The target is an ArsC family reductase from Gammaproteobacteria.

Target sequence: MITVYGIKNCDTIKKARRWLEAHGIDYRFHDYRADGIDAALLNTFIAESGWQPLLNTRGTTWRKLDEATRNGITDAASAAALMTEMPAIIKRPLLCATGKPMLLGFSESSYQQFFDEV

Starting nanobody, numbered sequentially along the chain: QVQLVESGGGLVQAGGSLRLSCAASGRTSDLRRMGWYRQAPGKQRELVAAINSSGRTKYGDFVKGRFTISRGNAKNTVYLQMNSLSVEDTAVYYCAAPGLVPSPDNPGRFSWELYWGQGTQVTVSS

Predicted structure:
Amino acid sequence: MITVYGIKNCDTIKKARRWLEAHGIDYRFHDYRADGIDAALLNTFIAESGWQPLLNTRGTTWRKLDEATRNGITDAASAAALMTEMPAIIKRPLLCATGKPMLLGFSESSYQQFFDEV
Amino acid sequence: QVQLVESGGGLVQAGGSLRLSCAASGRTSDLRRMGWYRQAPGKQRELVAAINSSGRTKYGDFVKGRFTISRGNAKNTVYLQMNSLSVEDTAVYYCAAPGLVPSPDNPGRFSWELYWGQGTQVTVSS
């Protein structure tokens, strides 16, 4: 099963979904705000990729945090707590396919490679 | 809708060779990739080798050139040639077919499927 995780109205989510639909690929969309996010889901992501790649530290959500909050994110537990509170800080989209490492972010070339790669 | 059947496992002395086979049956016409995974007792299942429809291959780091994956003429069979075996290669070897396949319910669409065989035991004695 293919699952795309993210936030429904984000441009990169719309691009990823259009790409999958144009290629006839069945997928489920999981919207963090509508469908929720819990510790079990986050622990699955962190176990696969680590917590640092999952944080979007280049975006405005990260930059709007106060310095004490940013400096407090030092491990998987503190990162997961922040992601639960502020799902917009999770790098999006996350593309998950059973039996493959997940893919962080979207580009047409990375999606093409993900489905063509051995 | 796809069944994978492994064969060729068994007992072999260290330094020896085995050839594993995996036959796919059912709706196999669009399987784009097939591969071999292994699981030793107390360890996680790990990639051994994979091959896609264009013949590109990938190997786990531990393989170090000792194993070769190939496809049969009809492309519904894959082989794993295992040379220079050591005790650390002792595991259950699984055939797998993760990938996009034609949807049985929606013509012209693809679903992501992960098919596993039942596994074949490889035991390497010193």
């Amino acid at each position: 099963m293919i699952t795309v995780y993210g936030i429904k109205n984000c441009d990169t989510i719309k691009k990823a979904r259009r790409w999958l639909e144009a290629h006839g690929i069945d997928y489920r969309f999981h919207d963090y705000r509508a469908d929720g996010i819990d510790a079990a889901l986050l622990n699955t992501f962190i176990a696969e990729s680590g917590w640092q790649p999952l944080l979007n530290t280049r975006g405005t959500t990260w930059r709007k945090l106060d310095e004490a909050t940013r400096n407090g994110i030092t491990d998987a537990a503190s990162a997961a707590a922040l992601m639960t509170e502020m799902p917009a800080i999770i790098k999006r989209p996350l593309l998950c396919a059973t039996g493959k490492p997940m893919l962080l972010g979207f580009s047409e070339s990375s999606y093409q490679q993900f489905f063509d790669e051995v | 809708q796809v069944q994978l059947v492994e064969s060729g496992g068994g007992l072999v002395q260290a330094g020896g060779s085995l050839r594993l086979s995996c036959a796919a049956s059912g709706r196999t016409s669009d399987l784009r990739r097939m591969g071999w995974y292994r699981q030793a007792p107390g360890k996680q299942r790990e990639l051994v080798a994979a091959i896609n429809s264009s013949g590109r291959t990938k190997y786990g780091d531990f393989v170090k050139g000792r194993f070769t994956i190939s496809r049969g003429n009809a492309k519904n069979t894959v082989y794993l040639q295992m040379n220079s075996l050591s005790v650390e290669d002792t595991a259950v070897y699984y055939c797998a077919a993760p990938g996009l396949v034609p949807s049985p319910d929606n013509p012209g669409r693809f679903s992501w499927e992960l098919y596993w065989g039942q596994g074949t035991q490889v035991t390497v004695s010193s």

All structures and binding changes here are computed by a model that judges predicted interfaces; none is measured.

## Variant 1: positions 32 and 109

Per the model, mutating the binder's arginine 32 to methionine and arginine 109 to glutamate probably impairs recognition. Arg32 in CDR1 forms a salt bridge with target Asp116, as Arg109 in CDR3 does with target Asp26. Losing those positive charges, and placing an acid near Asp26, may explain the result. The starting design remains the incumbent, the best so far.

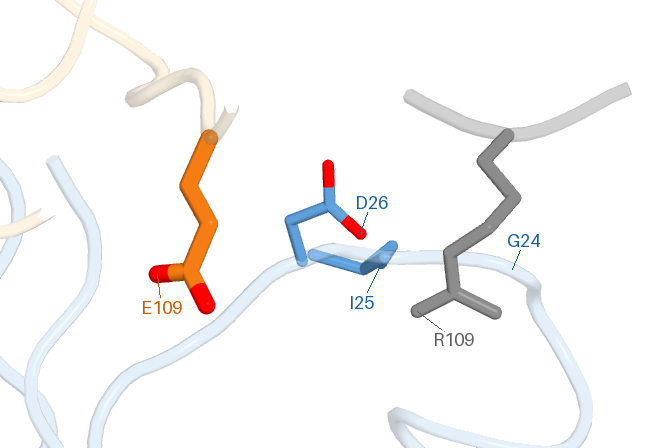
Arginine 109 to glutamate, overlaid on the earlier pose, with the old side chain gray, the new one orange, and target Gly24, Ile25 and Asp26 blue. Each close-up shows one of several predicted models, with close polar atoms joined by dashes; a bond that most other predictions lack is treated as absent in the text.

## Variant 2: positions 56 and 100

With arginine 56 to tyrosine and leucine 100 to isoleucine, the predicted interaction is weakened. Arg56 in CDR2 only grazes target Val118, while Leu100 in CDR3 rests against target Ile25 and Phe115. Isoleucine's earlier branching might fit that hydrophobic patch poorly, but the variant cannot be placed reliably, and either mutation could be responsible.

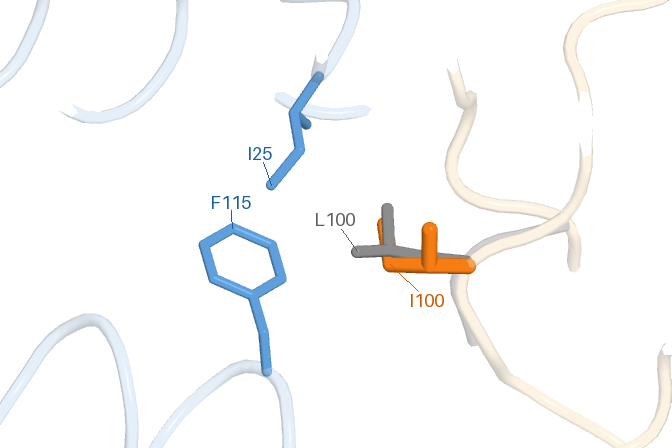
Leucine 100 to isoleucine, beside target Ile25 and Phe115.

## Variant 3: positions 52 and 56

Introduced into CDR2, asparagine 52 to tyrosine and arginine 56 to valine compromise the predicted affinity. Asn52 hydrogen-bonds to the backbone of target Asp116 and lies against Val118. A much longer tyrosine probably cannot reproduce that bond, though the valine may also contribute.

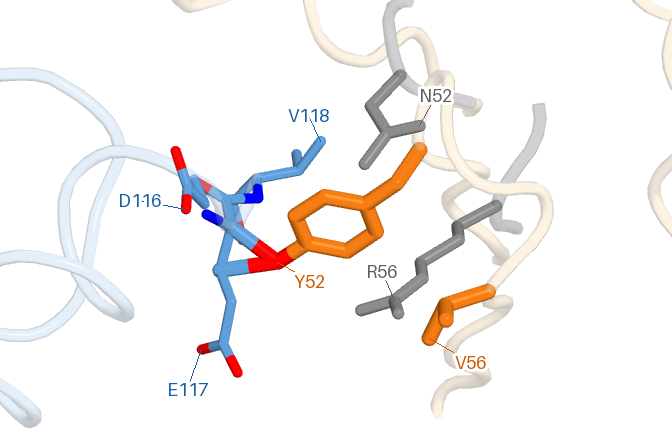
Asparagine 52 to tyrosine and arginine 56 to valine, near target Asp116, Glu117 and Val118.

## Variant 4: position 98

For proline 98 to phenylalanine, the model's verdict is worse binding. This CDR3 proline has no lasting contact with the target, and the variant's placement is uncertain, so the contacts offer no explanation.

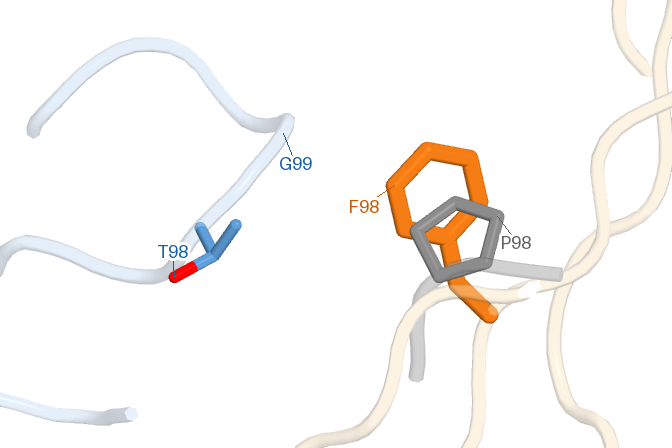
Proline 98 to phenylalanine, near target Thr98 and Gly99.

## Variant 5: positions 109 and 111

Carrying arginine 109 to tyrosine and serine 111 to methionine, the binder is predicted to bind less readily. Both original CDR3 residues engage target Asp26, through a salt bridge and a hydrogen bond respectively. The greasier replacements are plausibly poorer partners for a carboxylate.

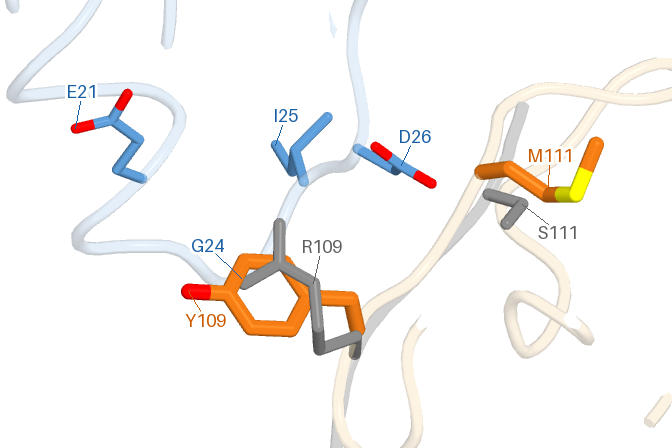
Arginine 109 to tyrosine and serine 111 to methionine, near target Gly24, Ile25 and Asp26.

## Variant 6: position 112

Tryptophan 112 to tyrosine is expected to weaken the complex. In CDR3, Trp112 nestles among target Met1, Ile2, Ala97, Lys100 and Phe115 and hydrogen-bonds to the backbone of Thr98. In this particular binder, a smaller ring may be too little to hold the pose.

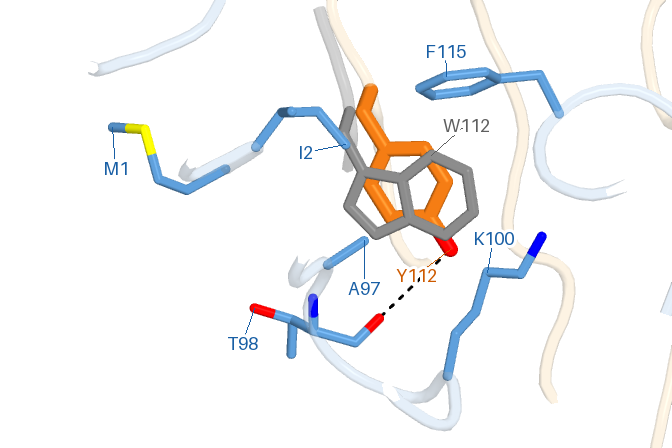
Tryptophan 112 to tyrosine, among target Met1, Ile2, Ala97, Thr98, Lys100 and Phe115.

## Variant 7: position 32

Per the model, arginine 32 to tyrosine probably impairs recognition. A neutral ring cannot keep the salt bridge to target Asp116. With nothing else mutated, this is more direct evidence that the arginine matters.

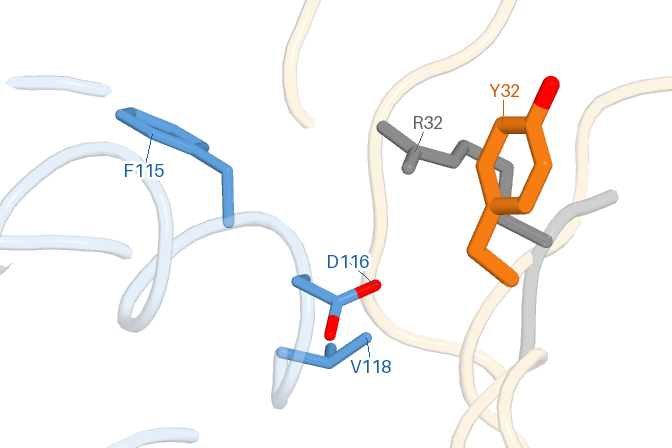
Arginine 32 to tyrosine, near target Phe115, Asp116 and Val118.

## Variant 8: positions 103 and 112

In the variant with serine 103 to tyrosine and tryptophan 112 to isoleucine, the modelled interaction is weakened. Ser103 in CDR3 only brushes target Asp26, whereas Trp112 makes broad contact. Losing its aromatic surface is a plausible cause, though the mutations are not separated.

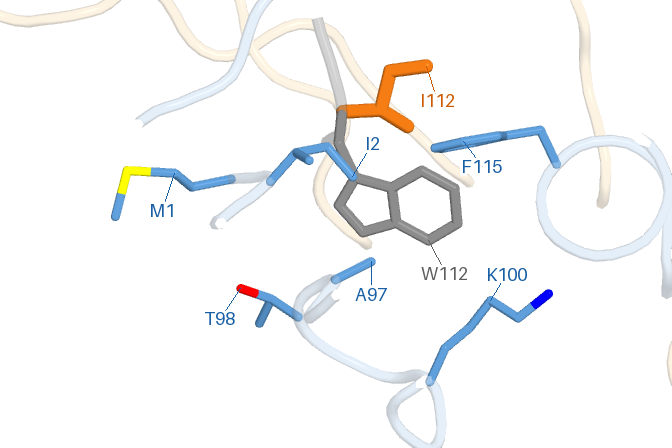
Tryptophan 112 to isoleucine, overlaid on the earlier pose, among target Met1, Ile2, Lys100 and Phe115.

## Variant 9: positions 33 and 103

Introduced together, arginine 33 to isoleucine and serine 103 to arginine improve the predicted affinity. Arg33 in CDR1 only skims target Lys100, Glu117 and Val118; isoleucine settles against Glu117 and Val118, the target's tail. It may help both by adding nonpolar contact and by removing a positive charge near Lys100.

Arg103 gains a salt bridge to target Asp26. Meanwhile, binder Ser111 loses its bond to Asp26, Arg109 its bond to the target's Ile25 backbone, and Asn52 its contact with target Val118. Both mutations enter the new incumbent.

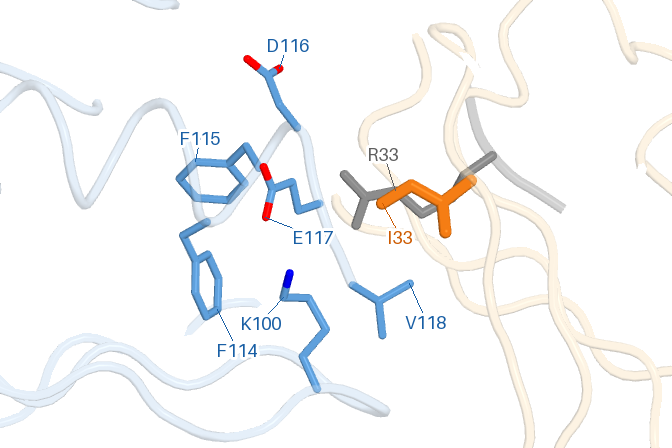
Arginine 33 to isoleucine, near target Lys100, Asp116, Glu117 and Val118.

## Variant 10: position 56

The computed verdict on arginine 56 to lysine is that binding holds about steady. Arg56 now lies along target Glu117 and forms a salt bridge with it. Lysine does the same, suggesting that either long, positive side chain serves. The incumbent keeps arginine.

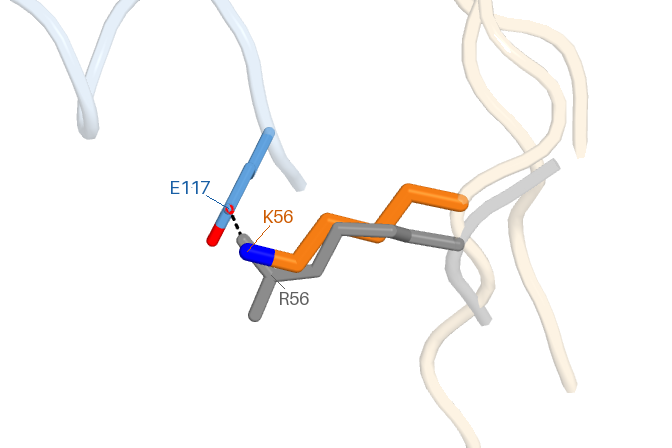
Arginine 56 to lysine, beside target Glu117.

## Variant 11: positions 58 and 112

Given lysine 58 to valine and tryptophan 112 to glutamine, the binder is predicted to bind far less readily. Lys58 in CDR2 leans on target Val118, which a short valine may not reach. Polar glutamine also seems a poor substitute for a ring beside target Ile2 and Phe115.

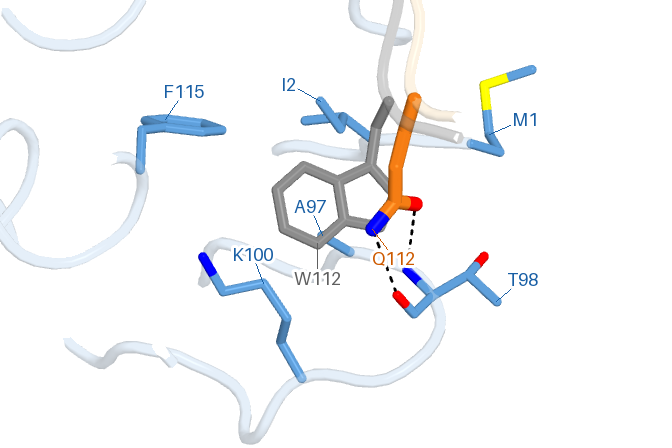
Tryptophan 112 to glutamine, among target Met1, Ile2, Lys100 and Phe115.

## Variant 12: positions 52 and 110

Asparagine 52 to isoleucine with phenylalanine 110 to isoleucine is expected to weaken the complex greatly. Isoleucine's side chain cannot replace Asn52's hydrogen bond to target Asp116. Phe110 in CDR3 pairs backbone to backbone with target Gly24 and Asp26, so any harm there might come through altered loop shape.

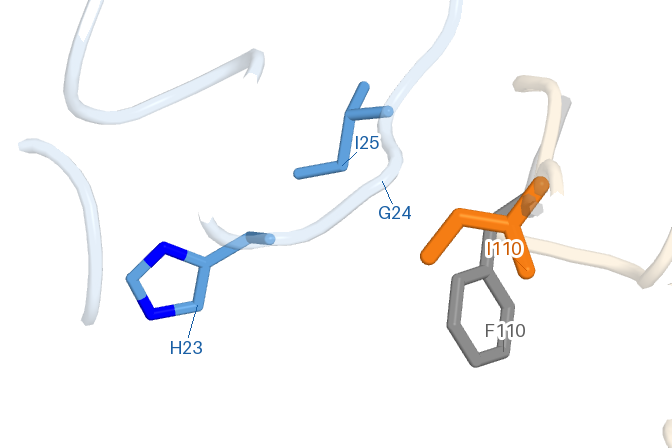
Phenylalanine 110 to isoleucine, near target His23, Gly24 and Ile25.

## Variant 13: position 58

Per the model, lysine 58 to tryptophan probably impairs recognition severely. The slender lysine lies against Val118 at the end of the target chain. A rigid, bulky ring may not fit there, although no dependable structure emerges to confirm this.

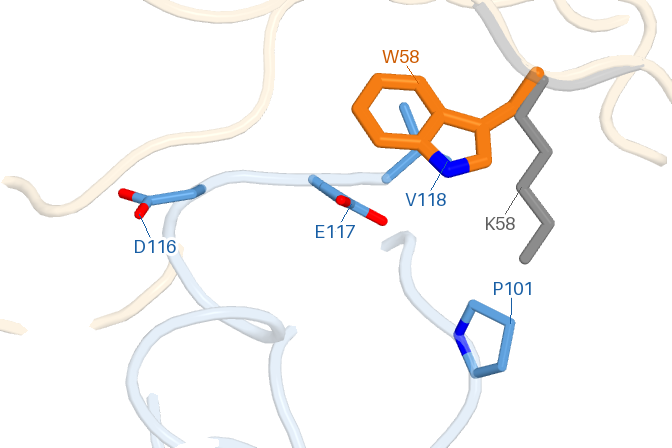
Lysine 58 to tryptophan, overlaid on the earlier pose, near target Pro101, Glu117 and Val118.

## Variant 14: position 100

In the leucine 100 to methionine variant, the predicted interaction is weakened. Both side chains touch target Ile25 and Phe115, so the contacts do not explain the difference. Leucine stays.

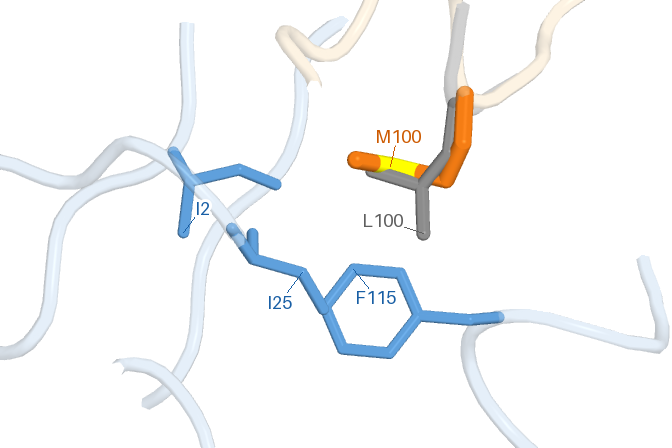
Leucine 100 to methionine, beside target Ile2, Ile25 and Phe115.

## Variant 15: positions 103 and 112

Introduced into the incumbent, arginine 103 to serine and tryptophan 112 to tyrosine greatly improve the predicted affinity. Tyr112 keeps the backbone bond to target Met1 and the contacts with Ile2, Ala97, Lys100 and Phe115, but not the bond to Thr98. Restoring Ser103 gives up a salt bridge to target Asp26, while binder Asn106 and Ser111 gain hydrogen bonds to that acid and Arg109 regains its bond to target Ile25. Binder Ile33 loses touch with target Val118, as does binder Tyr37 with target Gly99.

Both mutations are carried forward, and neither can take sole credit. This sequence differs from variant 6 only by Ile33, which suggests that tyrosine's fortunes depend on the rest of the interface.

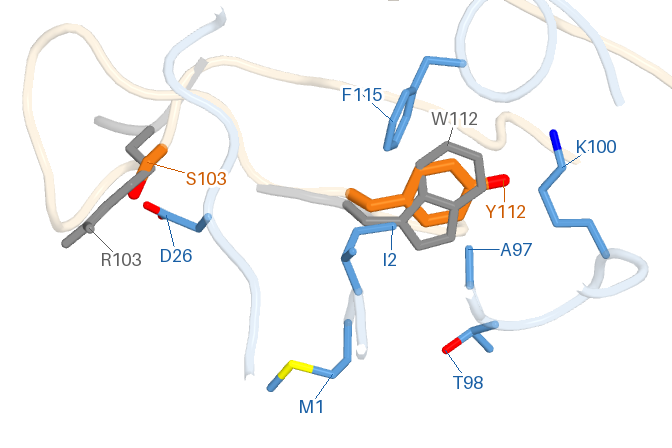
Tryptophan 112 to tyrosine and arginine 103 to serine, with target Met1, Ile2, Asp26, Lys100 and Phe115.

## Variant 16: position 98

For proline 98 to phenylalanine in this incumbent, the model's verdict is improved binding. Where proline hardly reaches target Val118, the ring rests on the target loop at Gly99 and Lys100. Binder Arg32 regains its salt bridge to target Asp116, Ile33 returns to target Val118, and Ser103 settles against target Asp26. Binder Leu100 leaves its hydrophobic patch, and Arg109 slips off target Gly24.

The same mutation fares worse in variant 4, so its benefit apparently depends on Ile33, Tyr112 or both. Phe98 joins the incumbent.

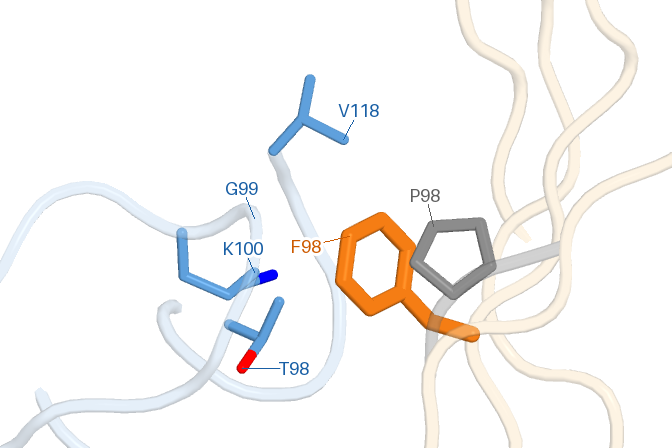
Proline 98 to phenylalanine, near target Thr98, Gly99, Lys100 and Val118.

## Variant 17: positions 50 and 56

Alanine 50 to leucine with arginine 56 to histidine is expected to weaken the complex greatly. In CDR2, Leu50 still touches target Val118, while His56 offers target Glu117 a hydrogen bond in place of a salt bridge. Binder Ile33 loses contact with Glu117, and Lys58 loses a bond to the Val118 backbone. Crowding and lost charge at the target's tail may outweigh contacts regained around its Gly24 and Ile25.

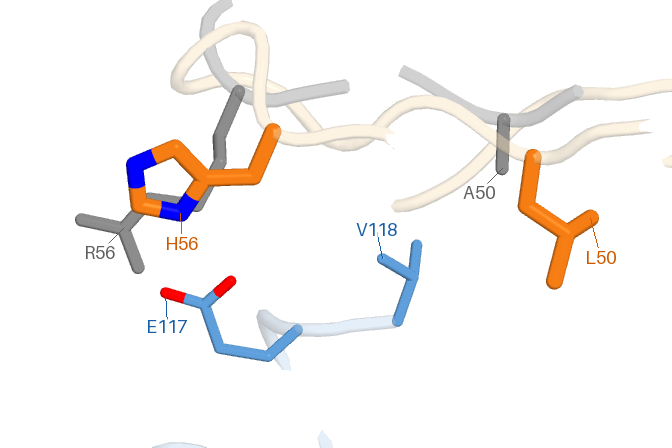
Alanine 50 to leucine and arginine 56 to histidine, beside target Glu117 and Val118.

## What the predictions favor

The best design is variant 16, which carries arginine 33 to isoleucine, proline 98 to phenylalanine and tryptophan 112 to tyrosine. It is predicted to bind far better than the start, with a confidently modelled interface.

Final sequence: QVQLVESGGGLVQAGGSLRLSCAASGRTSDLRIMGWYRQAPGKQRELVAAINSSGRTKYGDFVKGRFTISRGNAKNTVYLQMNSLSVEDTAVYYCAAFGLVPSPDNPGRFSYELYWGQGTQVTVSS

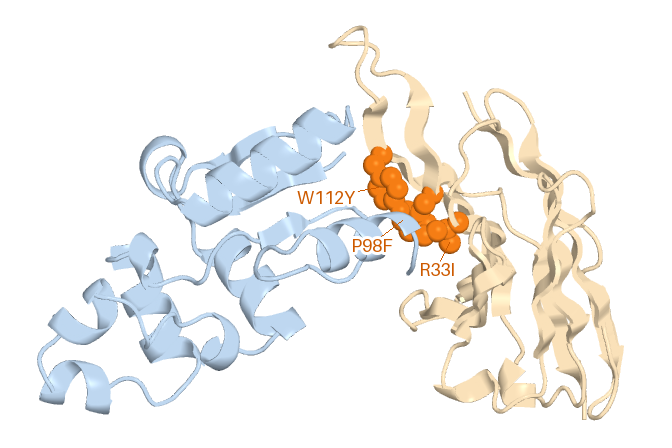
The final complex, with the target pale blue, the binder pale orange and side chains that differ from the start as orange spheres.

At the target's acidic end, Asp116 to Val118, the predictions favor positive charge alongside compact nonpolar contact. The binder supplies Arg32 and arginine or lysine at 56 for salt bridges, Asn52 and Lys58 for hydrogen bonds to the backbone, and Ile33 and Ala50 against the tail. Around target Asp26, they favor polar partners at binder positions 103, 106, 109 and 111, with the backbone of Phe110 pairing with that loop.

Against target Ile2, Lys100 and Phe115, they favor an aromatic at binder position 112. In the final design this is tyrosine, which also hydrogen-bonds to Lys100 and the Phe115 backbone. Binder Phe98 and Leu114 cover the target loop from Thr98 to Lys100, and leucine is the preferred residue tried at binder position 100.

The predictions argue against removing the charges that face the target's acids, adding bulk near target Val118, or giving up the ring at binder position 112. They also reward attention to context: Tyr112 and Phe98 each lower predicted binding in the starting design, yet both belong to the best one.